Q: Which surface of the target does the binder cover?

The target is a bacterial cupin domain-containing protein: MNWHIWRDCLALQPHPEGGYYCESYRSPTRIPLPQGERHCSTAIYYLLVGTQISRLHRLRSDEVWHFYQGVGLWVHELTPTGEHHVHRLGMDLAQGYRPQVVIPAGHWFCAEVARGSEEQGDRDRACLVGCTVSPGFEFADFEIGDRATLLAHYPQHQALIERFTPNP

The starting minibinder is: MRRRSADRNWLPPENRRAFDRAVRSIHRDTGLSREDLRFLIFMATQDADTFAEAIREGRAYAERLAR

The predicted pose of the binder on its target:
Amino acid sequence: MNWHIWRDCLALQPHPEGGYYCESYRSPTRIPLPQGERHCSTAIYYLLVGTQISRLHRLRSDEVWHFYQGVGLWVHELTPTGEHHVHRLGMDLAQGYRPQVVIPAGHWFCAEVARGSEEQGDRDRACLVGCTVSPGFEFADFEIGDRATLLAHYPQHQALIERFTPNP
Amino acid sequence: MRRRSADRNWLPPENRRAFDRAVRSIHRDTGLSREDLRFLIFMATQDADTFAEAIREGRAYAERLAR
């Protein structure tokens, strides 16, 4: 698959952790919330290629992941009660993939490109998605997944946490 | 002489040196890894009015996390 066409036509910018993104929408409508005023919603295009990941983090807003094109993503969720859910984002419905995944506010999440069969080229595996955040993204609502803190809270998920918090 | 990777190509050229200096300084002061700091500052740029403001917000976050 030629993911470079997706990157170039959508004018995606490199993401510091890998992959490519751009903000496609920020609502001019603002709503009052206890933590302060927020835009009603924000949206991005997001492209992950090969071994690129979205590292563990959480928001004070819901985030919906929308599949657009490619092999799919696995979106990992750690719930407040300690459960690990794996969401298969994509169009292979018979294999449990779904084109939309919701991560509720306050849940930890991360993502990786779905691993294909041996018949697919690994270096060309890519997935283009959208992410919408409602109420809209602000840095004050963002929390980075700190490895030590997450391991203390979720010791049963050590392998997942270490893989998606890449600095010891 | 070897050029560094494009770790900060998402930034306009005028901000790259300020970014590198901020990451080094905050790493020294807080102990947070450079990769964590790059991610924090990047996330701060999503809604900051200026790059300098994003650096200040990322530093404030890093200092709280290190406490």

A: It covers a largely nonpolar patch formed by target F137, F139, F142 and I144, extending to P14, P16 and Y21, with charged E17, R55, E138 and D146 alongside. Its second helix makes most of the contacts. All structures and binding outcomes here come from computer prediction, not measurement. Below, numbered positions are the binder's, and names like F139 are the target's.

Q: The first candidate changes S to I at position 33, L to M at position 40 and E to M at position 57. The serine grazes N167, the leucine touches F139, F142 and I144, and the glutamate touches F139. True or false: this costs predicted binding.

A: False; it gains binding and becomes the parent, the design that further changes build on. Isoleucine meets P166 and P168, position 40 keeps only I144, and position 57 stays against F139. Nonpolar side chains plausibly suit those proline and phenyl rings better.

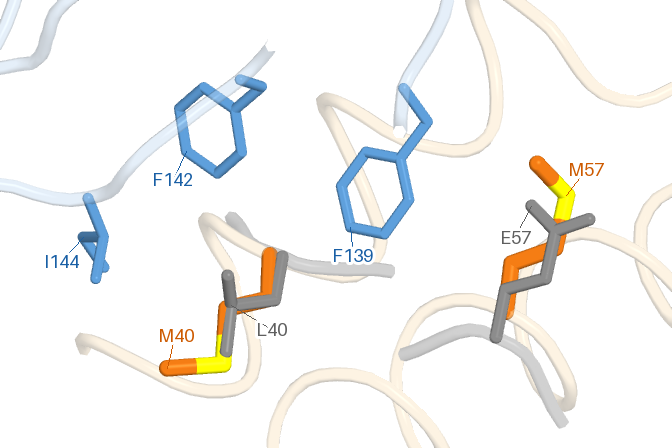
L to M at position 40 and E to M at position 57 near F139, F142 and I144, with old side chains gray, new ones orange and target residues blue. The close-ups each come from a single predicted structure, whose polar contacts are dashed; a bond that most other predictions lack is treated as absent in the text.

Q: What's the predicted outcome of F to M at position 42, M to I at position 43 and Y to H at position 61? Position 42 lies against H15, P16 and Y21, and 43 against F137, F139 and F142. The tyrosine touches F139, F142 and I144, hydrogen bonding to the I144 backbone.

A: A large reduction, with no reliable placement on the target. Three well-connected side chains change together, so the cause is unresolved.

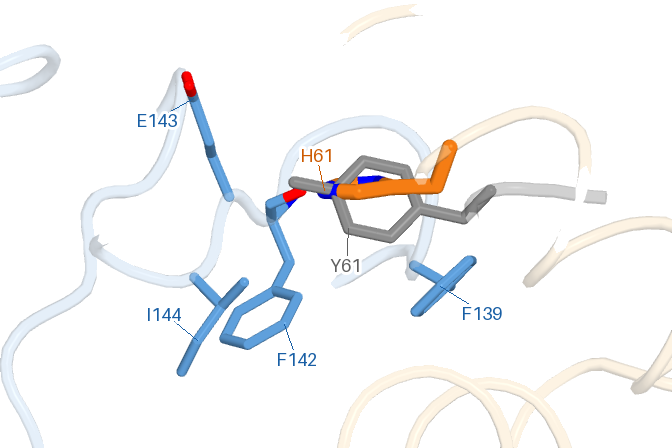
Y to H at position 61 near F139, F142, E143 and I144.

Q: Is predicted binding preserved with I to W at position 33, F to L at position 42 and A to V at position 44? These touch P166 and P168, the H15, P16 and Y21 cluster, and F139, respectively.

A: No, it's sharply reduced, and the binder's location is uncertain. Added bulk at 33 or 44, or the missing ring at 42, could be responsible.

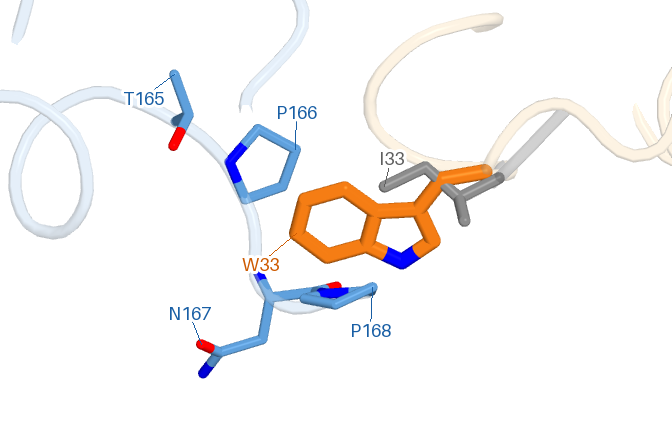
I to W at position 33, overlaid on the parent's pose, near T165, P166, N167 and P168.

Q: What do W to M at position 10 and F to W at position 19 do to the modelled complex's strength? Both original rings touch P16.

A: They weaken it greatly. The new tryptophan still reaches P16, but methionine finds no steady partner, and position 36 loses its salt bridge to R55. Aromatic rings stack well on proline, so position 10 may miss its ring.

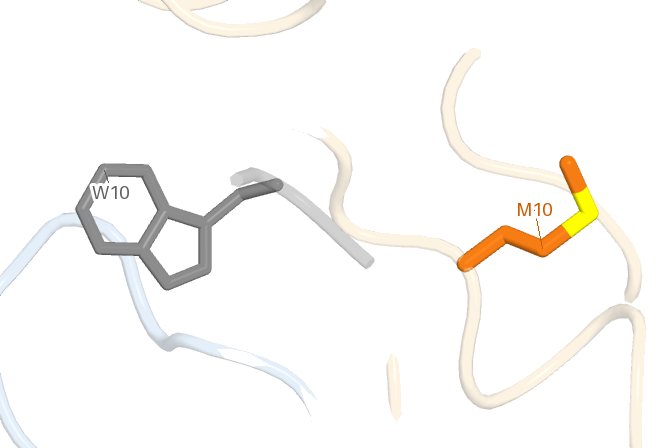
W to M at position 10, with the parent overlaid on the new pose and no target residue close enough to draw.

Q: How would you describe the impact of L to V at position 11 and D to S at position 47? The leucine touches P14. The aspartate sits against E138 and F139, hydrogen bonding to the latter's backbone.

A: Positive for predicted binding, and this becomes the parent. Valine lets go of P14, while serine keeps the backbone bond and adds a hydrogen bond to E138. Relieving repulsion between two acids is the likely benefit, though neither change appears alone.

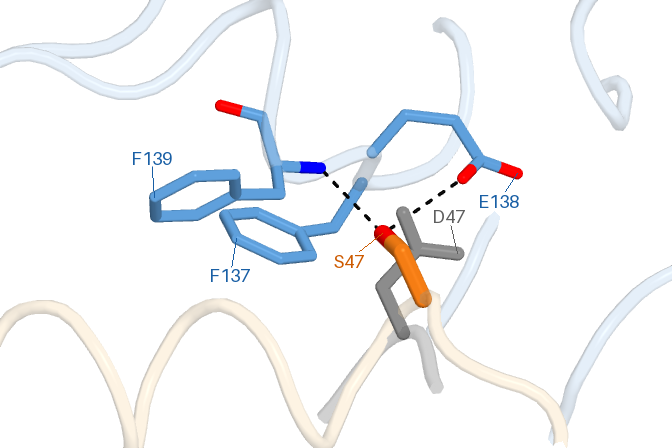
D to S at position 47 near F137, E138 and F139.

Q: If the binder carried F to K at position 39, A to L at position 44 and S to I at position 47, would predicted binding get stronger? The phenylalanine touches E17, R55, F142 and I144, the alanine touches F139, and the serine makes those two hydrogen bonds.

A: No, it would weaken greatly, leaving no dependable arrangement. Lysine would bring positive charge near R55, leucine might crowd F139, and isoleucine has no hydroxyl to offer.

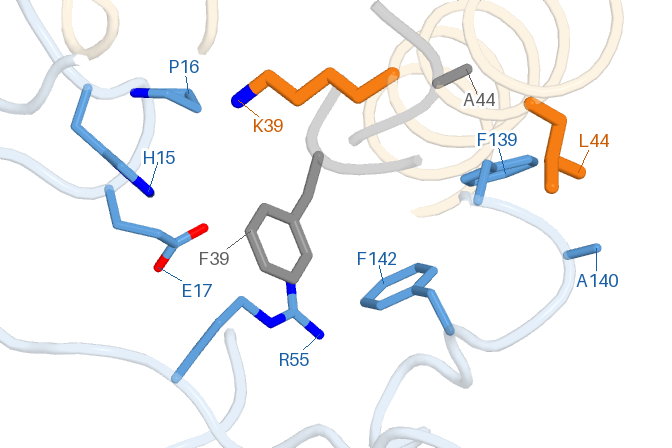
F to K at position 39 and A to L at position 44, overlaid on the parent's pose, near H15, P16, E17, R55, F139, A140 and F142.

Q: Take R to E at position 4, A to E at position 44 and Q to K at position 46. The arginine has no steady contact, and the alanine touches F139. The glutamine touches F137 and hydrogen bonds with Y21 and, through backbone, R26. True or false: predicted binding suffers.

A: True, much is lost, and the binder has no clear seat. New charges beside aromatic rings may be costly to bury.

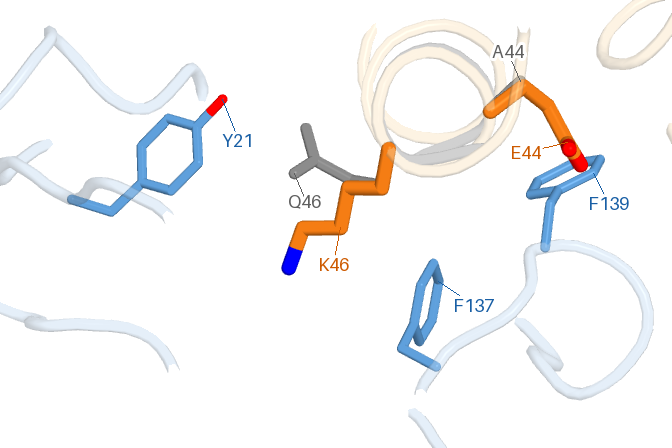
Q to K at position 46 and A to E at position 44, overlaid on the parent's pose, near Y21, F137 and F139.

Q: What's the predicted outcome of D to Y at position 36 and M to Y at position 43? The aspartate pairs with R55, touches I144 and lies near D146. The methionine nestles among F137, F139 and F142.

A: A steep reduction, without a trustworthy pose. The salt bridge cannot form, and tyrosine may fit poorly among three rings.

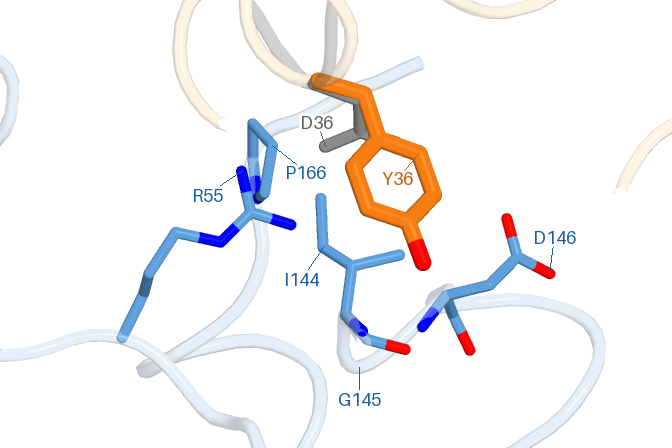
D to Y at position 36, overlaid on the parent's pose, near R55, I144, G145, D146 and P166.

Q: Is predicted binding preserved with M to I at position 43 and L to V at position 65? The methionine contacts those three phenylalanines, and the leucine only brushes I144.

A: No, it's greatly reduced, and placement is unsettled. Position 43 is the likelier cause, since a short, branched side chain may not follow methionine's path between the rings.

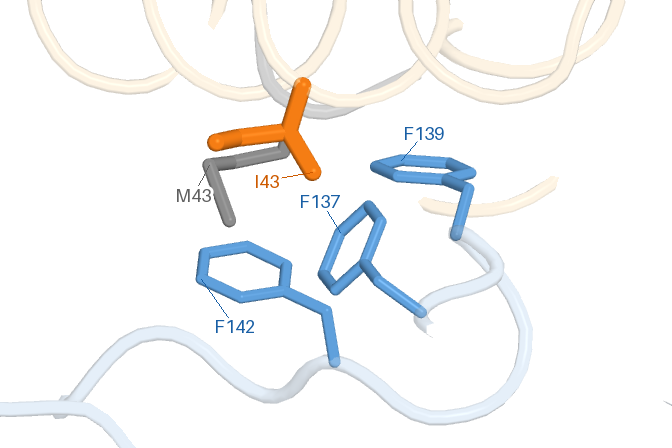
M to I at position 43 near F137, F139 and F142.

Q: What do E to M at position 35, F to A at position 42 and S to P at position 47 do to the modelled complex's strength? The glutamate touches P166, the phenylalanine covers H15, P16 and Y21, and the serine bonds to E138 and F139.

A: They weaken it severely, and no convincing pose emerges. Alanine would leave a gap, and proline removes the hydroxyl and may distort the helix.

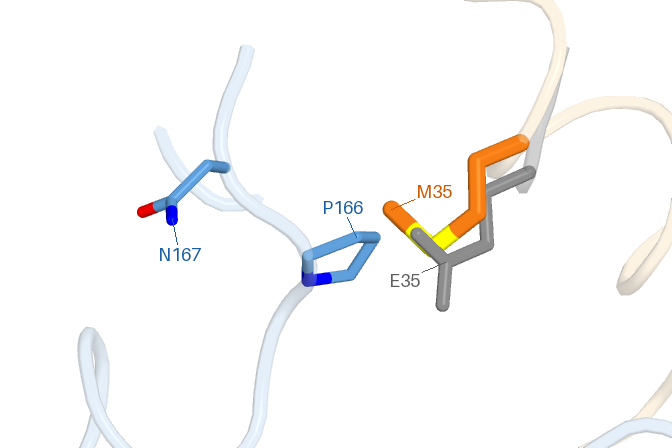
E to M at position 35, overlaid on the parent's pose, near P166 and N167.

Q: How would you describe the impact of F to M at position 39, M to T at position 40 and F to P at position 42? Position 39 touches E17, R55, F142 and I144, 40 touches I144, and 42 touches H15, P16 and Y21.

A: Strongly negative for predicted binding, with the docking left in doubt. Proline probably disrupts the main binding helix, and all three changes reduce nonpolar bulk.

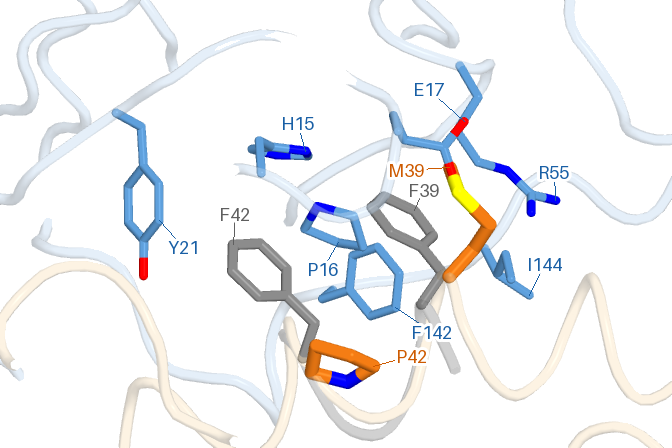
F to M at position 39 and F to P at position 42, overlaid on the parent's pose, near H15, P16, E17, Y21, R55, F142 and I144.

Q: With V to I at position 23, F to M at position 39 and M to Q at position 57, would predicted binding get stronger? The valine has no steady target contact, the phenylalanine has those same four partners, and the methionine touches F139.

A: No, it would weaken greatly. Position 23 remains away from the target, 39 loses only R55, and 57 still touches F139. Such modest contact changes don't explain the drop.

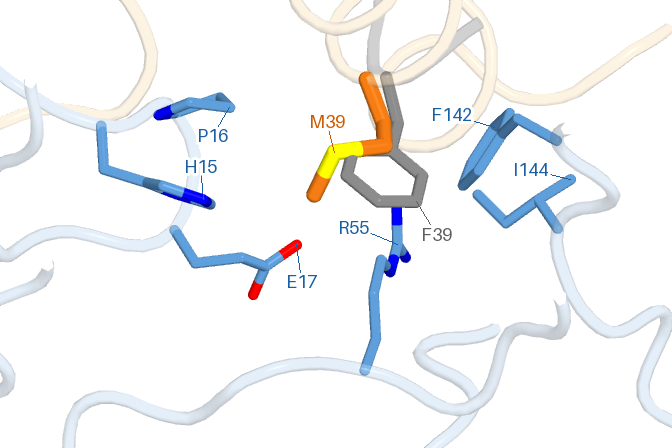
F to M at position 39 near H15, P16, E17, R55, F142 and I144.

Q: True or false: W to Y at position 10 and I to V at position 33 would cost predicted binding. The tryptophan rests on P14 and P16, and the isoleucine on P166 and P168.

A: True, the loss is large, and the pose is indeterminate. Both replacements are smaller and may cover their prolines less well.

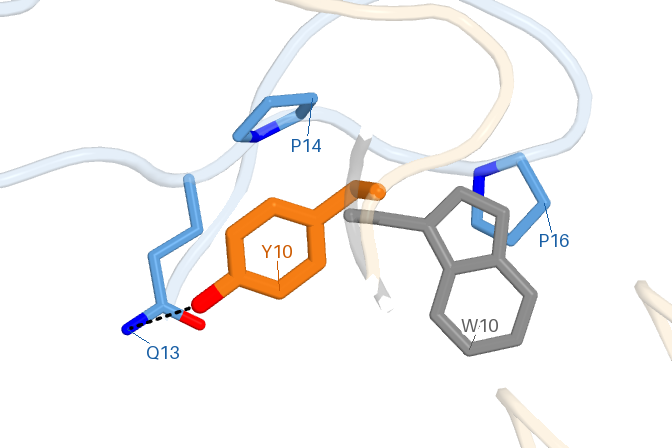
W to Y at position 10 near Q13, P14 and P16.

Q: What's the predicted outcome of M to F at position 57 and Y to D at position 61? Both originals touch F139, and the tyrosine also touches I144 and bonds to its backbone.

A: A large reduction, with no credible placement. Aspartate would put charge on a nonpolar patch and probably fall short of that backbone.

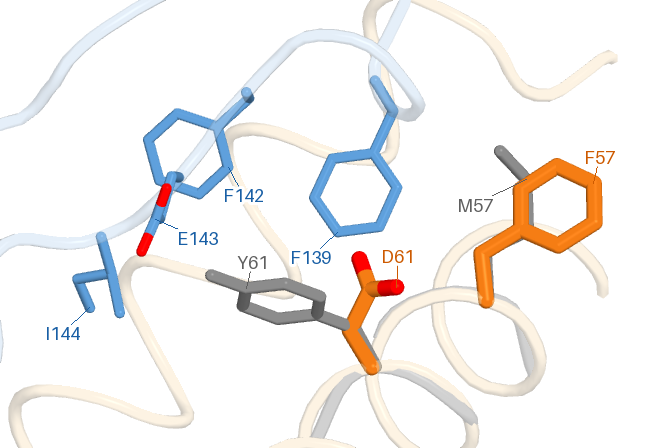
Y to D at position 61 and M to F at position 57, overlaid on the parent's pose, near F139, F142, E143 and I144.

Q: Is predicted binding preserved with E to D at position 35, F to L at position 39 and Y to F at position 61? Position 35 touches P166, and 39 touches E17, R55, F142 and I144. The tyrosine lies on F139 and I144, with its backbone bond to I144.

A: No, it's reduced, and the binder sits differently. Aspartate has no steady contact, leucine meets F139, F142 and I144, and position 61 now faces H15, P16, Y21 and F139. The missing hydroxyl may have helped fix the orientation.

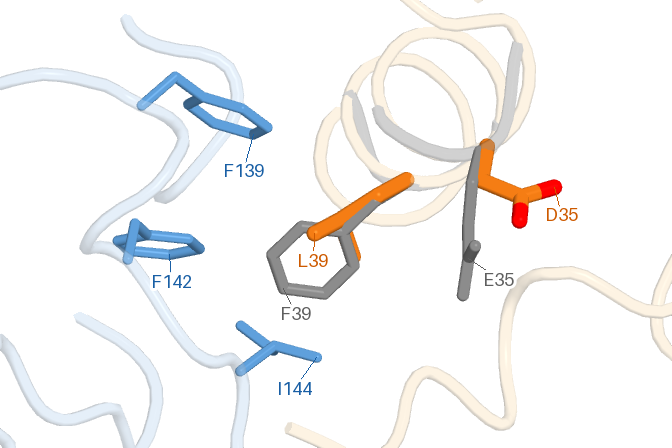
F to L at position 39 and E to D at position 35, with the parent overlaid on the new pose, near F139, F142 and I144.

Q: What do R to H at position 16, F to L at position 39 and M to L at position 40 do to the modelled complex's strength? The arginine has no steady contact, the phenylalanine touches E17, R55, F142 and I144, and the methionine only I144.

A: They strengthen it, making this the parent. Histidine stays clear of the target, position 39 keeps all four partners, and 40 regains F139 and F142, although 46 loses its bond with R26. Fuller coverage of the rings may explain the gain. Leucine at 39 was probably not the previous candidate's sole problem.

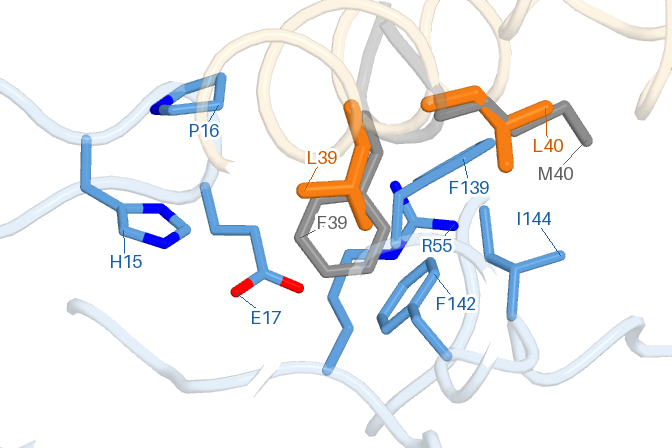
F to L at position 39 and M to L at position 40 near H15, P16, E17, R55, F139, F142 and I144.

Q: How would you describe the impact of E to R at position 35, which touches P166, and L to Y at position 39, which touches E17, R55, F142 and I144?

A: Negligible for predicted binding, most likely, so the parent stays. Arginine adds a salt bridge to E17, tyrosine adds H15, and the bond from 46 to R26 returns, but 40 loses F142. Gains and losses may cancel.

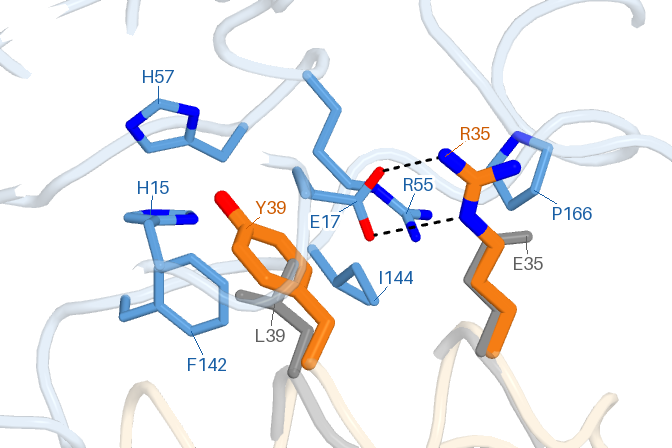
L to Y at position 39 and E to R at position 35 near H15, E17, R55, H57, F142, I144 and P166.

Q: Which design is best overall?

A: That last parent, predicted to bind far better than the start, with a confidently modelled interface. It carries valine at position 11, histidine at 16, isoleucine at 33, leucine at 39, serine at 47 and methionine at 57.

Its sequence is: MRRRSADRNWVPPENHRAFDRAVRSIHRDTGLIREDLRLLIFMATQSADTFAEAIRMGRAYAERLAR

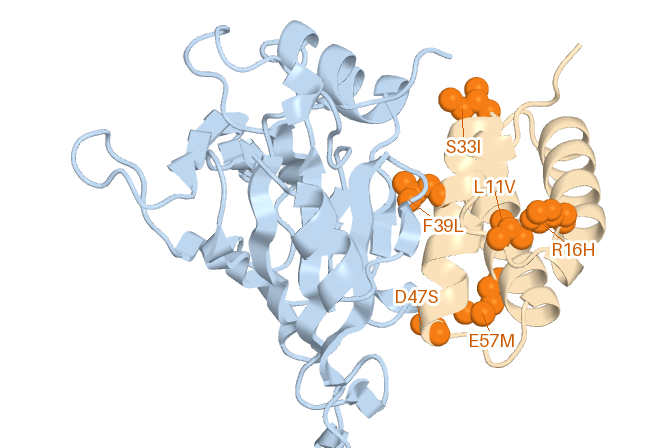
The whole final complex, with the target pale blue, the binder pale orange and side chains that differ from the start as orange spheres.

Q: What does this target want from a binder?

A: The predictions favor nonpolar cover for F137, F139, F142 and I144: leucine at positions 39 and 40, methionine at 43 and 57, and a small alanine at 44. Tyrosine also appears tolerated at 39. They favor phenylalanine at 42 against H15, P16 and Y21, with tryptophan at 10 and isoleucine at 33 on the prolines. The preferred polar anchors are aspartate at 36 for R55, glutamine at 46 for Y21, serine at 47 for E138 and the F139 backbone, and tyrosine at 61 for the I144 backbone.

Since changes always come in groups, individual preferences are inferred. The predictions argue against an acid beside E138, new charges on the aromatic patch, proline in the binding helix, enlarging position 44, and shrinking the side chains at 10, 42 or 61.